Biochemist: The target is a four helix bundle protein from a Halobacteriovoraceae bacterium. Its helical face mixes greasy leucines and tyrosines with charged and amide side chains. How does a nanobody cover the first kind while satisfying the second?

The target sequence: MSKKFRTLDLSIEQYQAIKKLKLKGEIRSQIERAALSVCLNLQEGNAKLTQKERRRFFNIAYASQCEVQLVLKLENIADLEELANSVGGHCYRLQHRTQGH

The starting nanobody, numbered sequentially along the chain: EVQLVESGGGLVQPGGSLRLSCAASDYTFSRLAFGWYRQAPGKGREFVAAIFASGTTLYADSVKGRFTISRDNSKNTVYLQMNSLRAEDTAVYYCAAYKPGERLTEYWGQGTQVTVSS

Structure prediction before any mutation:
Amino acid sequence: MSKKFRTLDLSIEQYQAIKKLKLKGEIRSQIERAALSVCLNLQEGNAKLTQKERRRFFNIAYASQCEVQLVLKLENIADLEELANSVGGHCYRLQHRTQGH
Amino acid sequence: EVQLVESGGGLVQPGGSLRLSCAASDYTFSRLAFGWYRQAPGKGREFVAAIFASGTTLYADSVKGRFTISRDNSKNTVYLQMNSLRAEDTAVYYCAAYKPGERLTEYWGQGTQVTVSS
């Protein structure tokens, strides 16, 4: 019935975990924005019919994920590192898989 | 492999200014993100500022309004302008680069000393 999109599910888990962090100010705003952007662009890309449009959104999702992972490293948040690496690897492969050749 | 070389550290009086530079050796400089960290004697390493590949910047609350991170892609260099320096800013400052790929790869410079003292 429903089609599983494991990368999206992981990105939602990441977003929810980030919302629970005790980060403050601009740092909190930036990582929350970036983490939500991963989710939204994965959903948008998955809904597109052409590989060109899918690639466009998966590229944005990957760039946003790099921002998430950077902030986690800047704040030394090790307990989310494994989940973030998983989301990052999936986004990277989605980006490359849809580039075609 | 990204190599990073920091420079511009030194001794300065409170209220003074310094500009740190971080030269990067990577053909994909414009796709890298960069961060500045600092470590004072006897303390852990602390985030200072970051600049994403997009040009978006991020600052620790303790330095916001006093420090400005910037990048010059034509010179493969990242800068940290430090104004209104205080004794608490005394530390070794490290540049870090973050290279995208299947895994985000982290690279570090050797650090440059900043001392704020009367």
């Amino acid at each position: 019935m429903s089609k599983k999109f494991r990368t999206l599910d992981l990105s939602i888990e990441q977003y929810q975990a980030i919302k629970k962090l005790k980060l403050k100010g601009e740092i909190r705003s930036q990582i929350e924005r970036a983490a939500l952007s991963v989710c939204l662009n994965l959903q948008e890309g998955n809904a597109k019919l052409t590989q060109k449009e899918r690639r466009r959104f998966f590229n944005i999702a990957y760039a946003s994920q790099c921002e998430v992972q950077l902030v986690l490293k800047l704040e030394n948040i090790a307990d989310l590192e494994e989940l973030a690496n998983s989301v990052g690897g999936h986004c990277y492969r989605l980006q490359h898989r849809t580039q075609g050749h | 492999e990204v190599q990073l070389v920091e420079s511009g550290g030194g001794l300065v009086q409170p209220g003074g200014s310094l500009r740190l530079s971080c030269a990067a050796s990577d053909y994909t400089f414009s796709r890298l993100a960069f961060g500045w960290y600092r470590q004072a004697p006897g303390k852990g390493r602390e985030f200072v500022a970051a600049i994403f590949a997009s040009g978006t910047t991020l600052y620790a609350d303790s330095v916001k309004g006093r420090f400005t991170i910037s990048r010059d892609n034509s010179k493969n260099t990242v800068y940290l302008q430090m104004n209104s320096l205080r004794a608490e800013d005394t530390a070794v400052y490290y540049c870090a680069a973050y290279k995208p790929g299947e895994r985000l790869t982290e690279y570090w410079g050797q650090g440059t000393q900043v001392t704020v003292s009367s």

Structural biologist: Every structure and outcome here is a model's prediction, and none is a laboratory measurement. Each variant is built on the running best and compared with it.

Biochemist: Take A to V at position 33, in CDR1. The alanine grazes target L70. Does that help or hurt?

Structural biologist: It hurts predicted binding badly, and no reliable pose emerges. A branched side chain probably lacks room there.

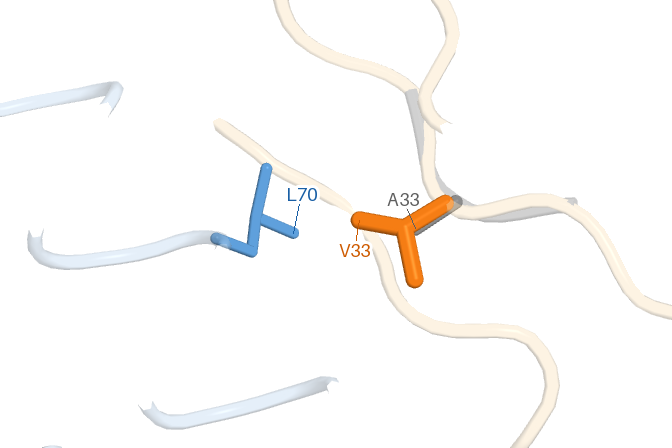
A to V at position 33, overlaid on the earlier pose near L70, with the old side chain gray, the new orange and target residues blue. Each close-up shows one of several predicted models, with close polar atoms joined by dashes; the text goes by what most predictions agree on, which may be fewer bonds.

Biochemist: In CDR3, the tyrosine at 98 rests on target L70 and K73. Does Y to F at position 98 favour or disfavour binding?

Structural biologist: Neither, in the model, so the tyrosine stays. Phenylalanine keeps L70 but loses K73, suggesting the hydroxyl adds little.

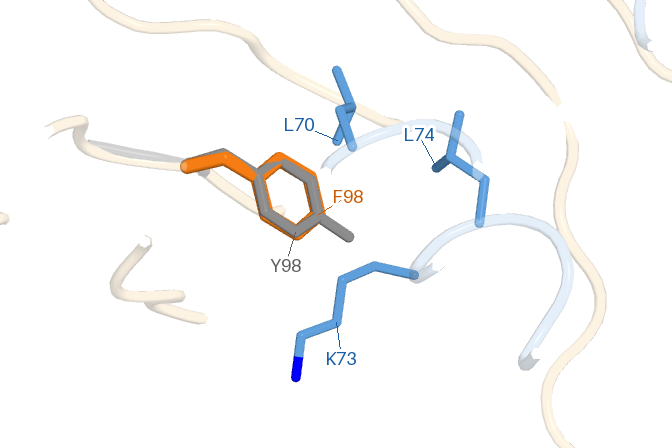
Y to F at position 98, with target L70, K73 and L74.

Biochemist: In CDR2, A50 touches target L74, and F52 touches E67 and L70. Would skipping A to I at position 50 with F to Y at position 52 mean missing a better binder?

Structural biologist: No, predicted binding declines. The pose becomes uncertain, and this pair alone cannot show which mutation is responsible.

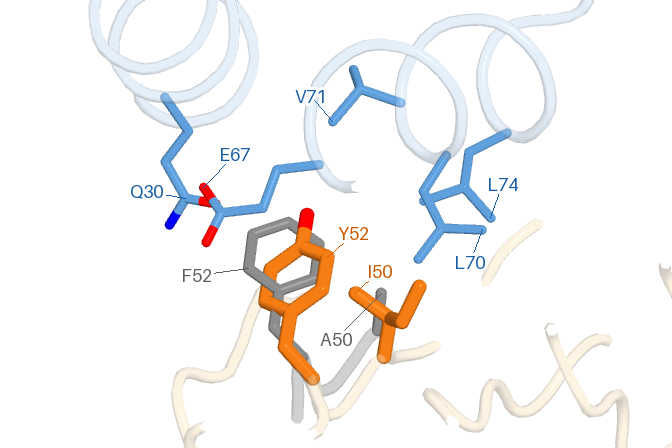
A to I at position 50 and F to Y at position 52, with target Q30, E67, L70, V71 and L74.

Biochemist: Is E to G at position 106 a gain or a loss? This CDR3 glutamate only brushes target K73.

Structural biologist: A large predicted loss, with no dependable pose. So light a contact hardly explains it; lost charge attraction or a floppier loop might.

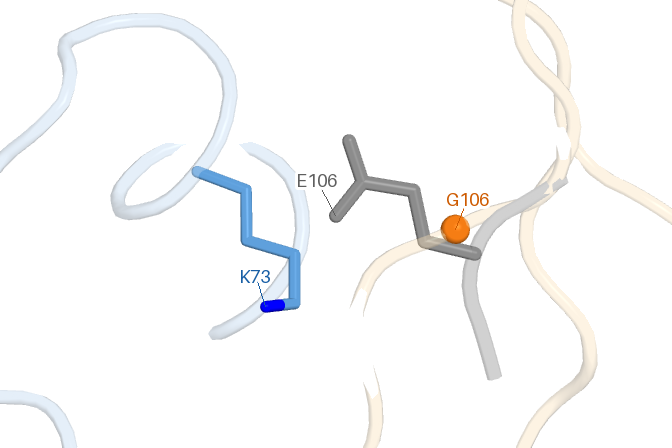
E to G at position 106, overlaid on the earlier pose near target K73.

Biochemist: The backbone of CDR3's G101 hydrogen-bonds to target Y62. Does G to L at position 101 help or hurt?

Structural biologist: It hurts, by prediction, and the docking is no longer convincing. The loop may need glycine's backbone freedom.

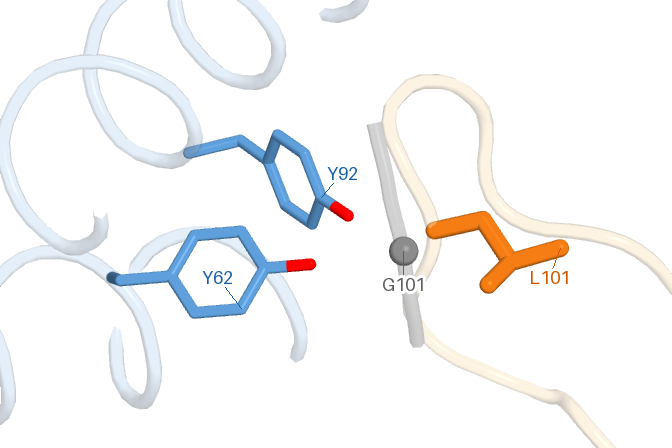
G to L at position 101, with target Y62 and Y92.

Biochemist: Comment on F to Y at position 52 alone, where the ring lies against target E67 and L70.

Structural biologist: It favours modelled binding and becomes the running best. Tyrosine keeps both contacts and hydrogen-bonds to target Q30, plausibly because its hydroxyl suits this polar edge. The binder's T57 backbone also reaches Q30, while its E102 and R103 settle against target R93 and N85. That implicates isoleucine 50 in the earlier pair.

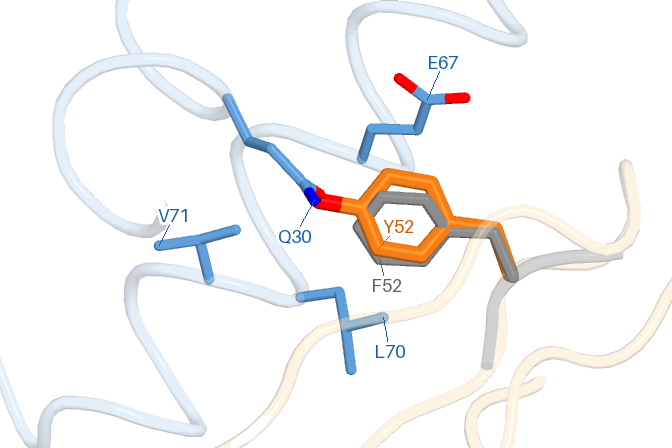
F to Y at position 52, with target Q30, E67, L70 and V71.

Biochemist: Given that CDR2 backbone bond to target Q30, would omitting T to S at position 57 cost us a better binder?

Structural biologist: No, it is predicted to bind about the same, and threonine stays. Serine keeps the bond, which presumably needs no methyl group.

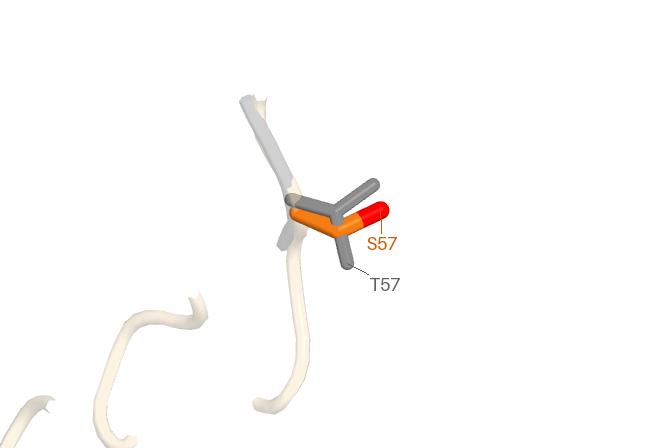
T to S at position 57, with no target residue near enough to draw.

Biochemist: What about G to Y at position 101, where the backbone bonds to target Y62: gain or loss?

Structural biologist: A computed loss. The bond survives and the ring meets target Y92, but the binder's E102 stops packing against target R93. Bulk here may disturb the neighbouring loop.

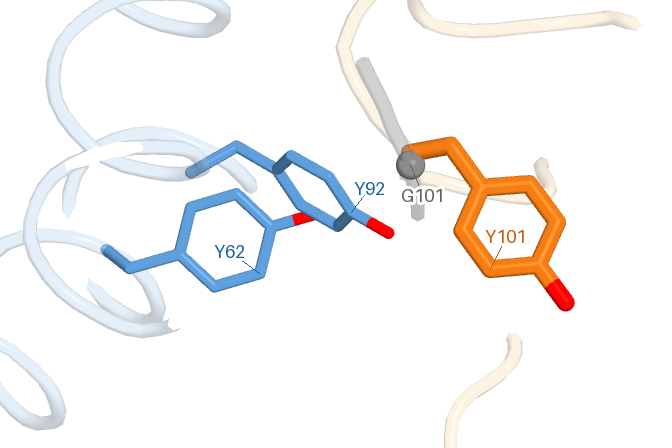
G to Y at position 101, with target Y62 and Y92.

Biochemist: Now A to G at position 33 with L to N at position 104. The alanine skims target L70, and the CDR3 leucine leans on Q69. Help or hurt?

Structural biologist: They hurt greatly in the prediction, leaving no trustworthy pose. Both remove nonpolar surface, but their effects cannot be separated.

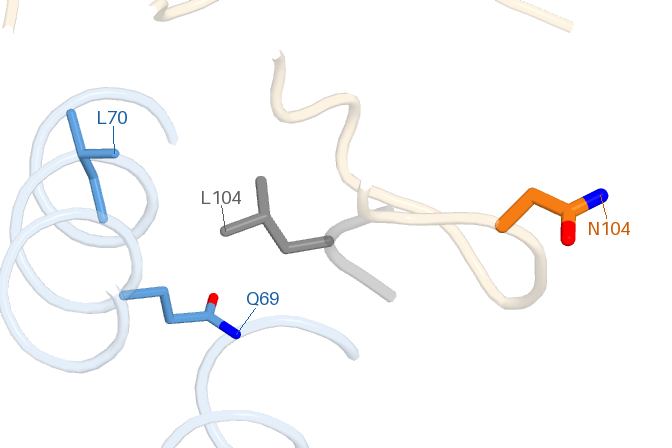
L to N at position 104, overlaid on the earlier pose near target Q69 and L70.

Biochemist: CDR3's proline sits against target Y62. Does P to A at position 100 favour binding?

Structural biologist: It does, in the model, giving a new running best. The pose shifts: alanine nestles against target Y62, Q65 and C66, and its backbone hydrogen-bonds to Y62. Removing the proline ring may let the loop seat better. The binder's R31 now touches target N59 and Y62 and bonds to Q95. Lost are the bonds from binder Y52 to Q30 and G101 to Y62, and A50's contact with L74.

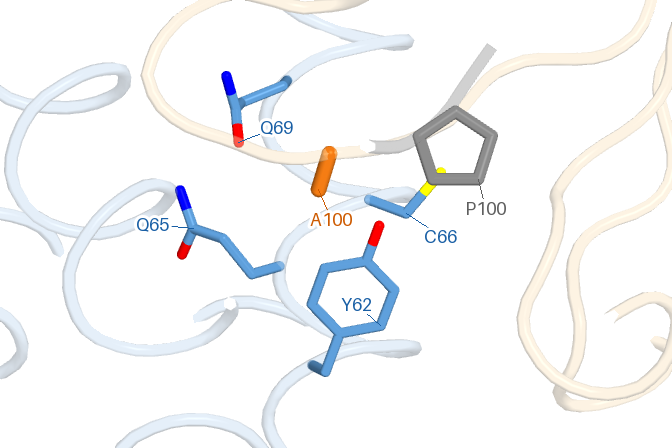
P to A at position 100, with target Y62, Q65, C66 and Q69.

Biochemist: With CDR1's R31 so engaged, and Y98 on target L70 and K73, would skipping R to T at position 31 with Y to L at position 98 forfeit a better binder?

Structural biologist: No, expected binding falls sharply, with no credible pose. Losing arginine's reach, the aromatic ring, or both could be responsible.

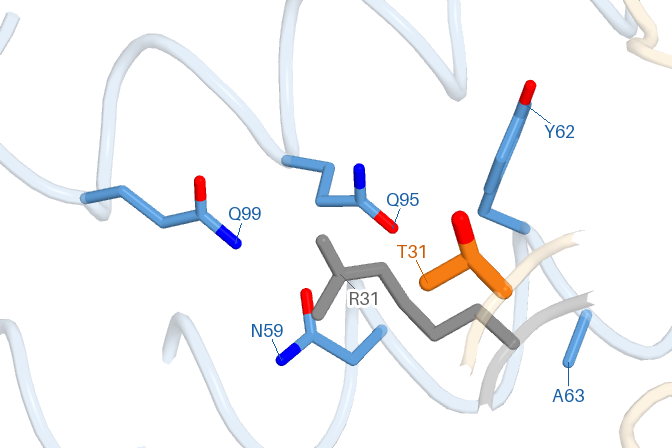
R to T at position 31, with target N59, Y62, A63 and Q95.

Biochemist: And R to S at position 31 with Y to L at position 98, replacing those same contacts? Gain or loss?

Structural biologist: A large predicted loss, again without a settled pose. Both variants shorten the arginine and carry leucine 98, so neither change is isolated.

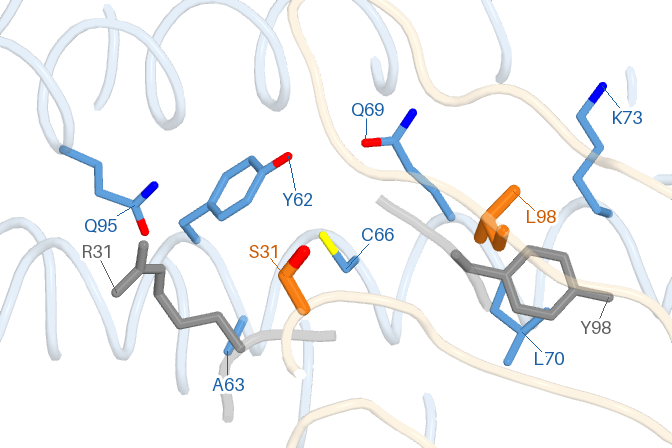
R to S at position 31 and Y to L at position 98, with target Y62, L70, K73 and Q95.

Biochemist: The binder's G101 backbone now bonds to target Q69 and G89. Does G to Y at position 101 help or hurt in this pose?

Structural biologist: It hurts modelled binding severely. Tyrosine keeps the G89 bond and touches target Y92, but the Q69 bond goes, as does binder E102's backbone bond to target N85. As with leucine, a large side chain seems ill suited to this loop position.

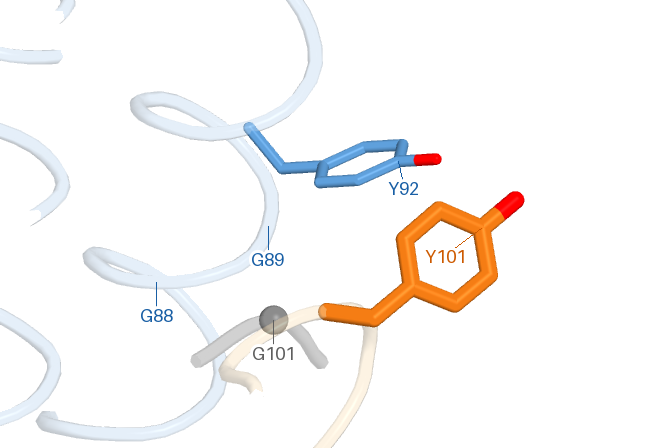
G to Y at position 101, with target G88, G89 and Y92.

Biochemist: Comment on T to Y at position 57 with L to K at position 104. The threonine's backbone bonds to target Q30; the leucine touches Q69, L70 and K73.

Structural biologist: Together they strongly favour predicted binding, and become the running best. Tyrosine keeps the backbone bond, while lysine makes no lasting target contact. The binder's Y27 gains hydrogen bonds to target Y92 and H96, and its R31 reaches A63. Binder T56 leaves Q30, and G101 loses both bonds. The benefit may be indirect, and neither mutation can claim it alone.

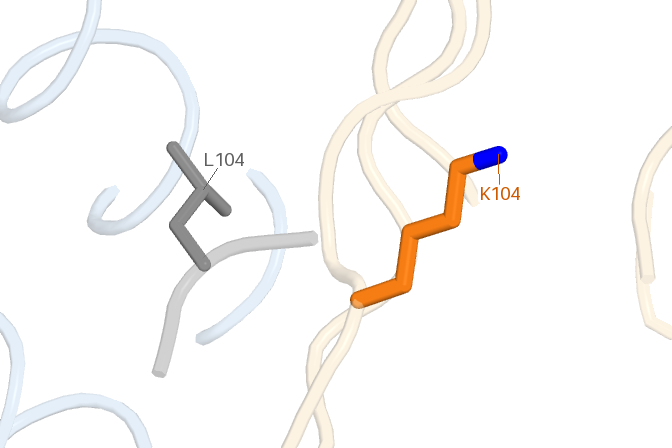
L to K at position 104, with the old binder overlaid on the new pose and no target residue near enough to draw.

Biochemist: CDR1's G35 hardly reaches target L70. Would leaving out G to I at position 35 mean missing a better binder?

Structural biologist: No, computed binding drops steeply. Isoleucine does press on L70, and binder Y52 and Y98 gain contacts. But binder A33 leaves target C66 and L70, and Y27 loses its bond to Y92. The bulk probably props CDR1 away.

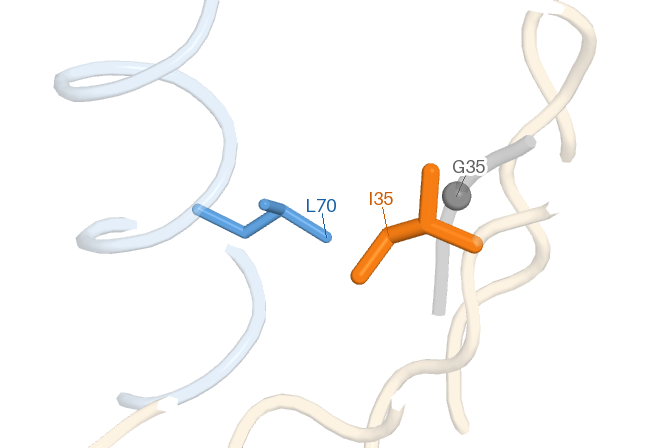
G to I at position 35, with target L70.

Biochemist: Is A to F at position 100 a gain or a loss? The alanine fits against target Y62, Q65 and C66, with its backbone bond to Y62.

Structural biologist: A large loss, as modelled. The bond persists, but the pose moves and the ring lies on target C66, Q69 and L70. Binder Y27, R31 and A33 lose contact with Y92, A63 and C66, respectively. This spot apparently suits a small side chain.

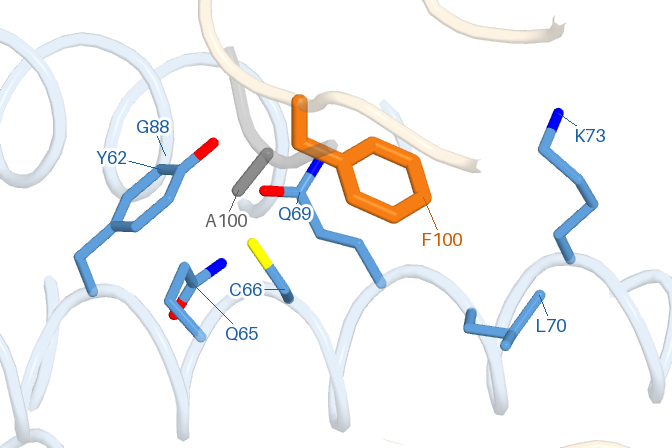
A to F at position 100, with target Y62, Q65, C66, Q69 and L70.

Biochemist: Which design is best overall, and what does this target want?

Structural biologist: The one carrying Y52, Y57, A100 and K104. It is predicted to bind far better than the start, with a confidently modelled interface.

Its sequence: EVQLVESGGGLVQPGGSLRLSCAASDYTFSRLAFGWYRQAPGKGREFVAAIYASGTYLYADSVKGRFTISRDNSKNTVYLQMNSLRAEDTAVYYCAAYKAGERKTEYWGQGTQVTVSS

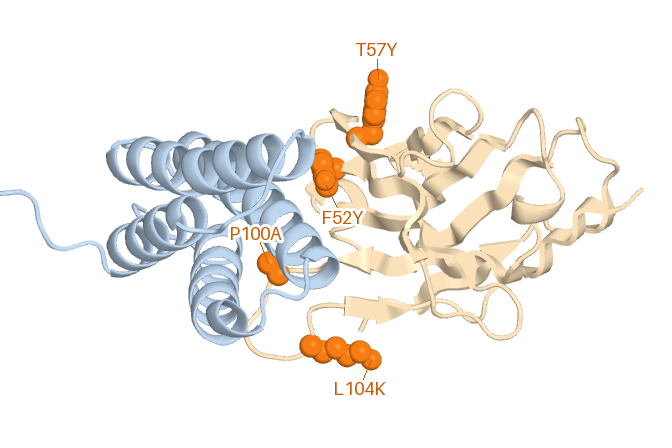
The final complex, with the target pale blue, the binder pale orange and the side chains that differ from the start as orange spheres.

Structural biologist: The predictions favour surrounding target L70 with small and aromatic binder residues: alanines at 33 and 50, tyrosine at 52, where it again bonds to Q30, and an aromatic ring at 98. Binder F47 covers target L74, and L58 covers E26 and I27. Beside target Y62, they favour alanine at 100 and glycine at 101.

Around the rim, they favour polar partners: binder Y27 for target Y92 and H96, R31 for Q95, E102 in a salt bridge with R93, and E106 beside K73. Y57 and K104 are supported only as a pair. Avoid glycine at 106 and added bulk at 33, 35, 100, 101 and probably 50, since a new local contact can cost several elsewhere.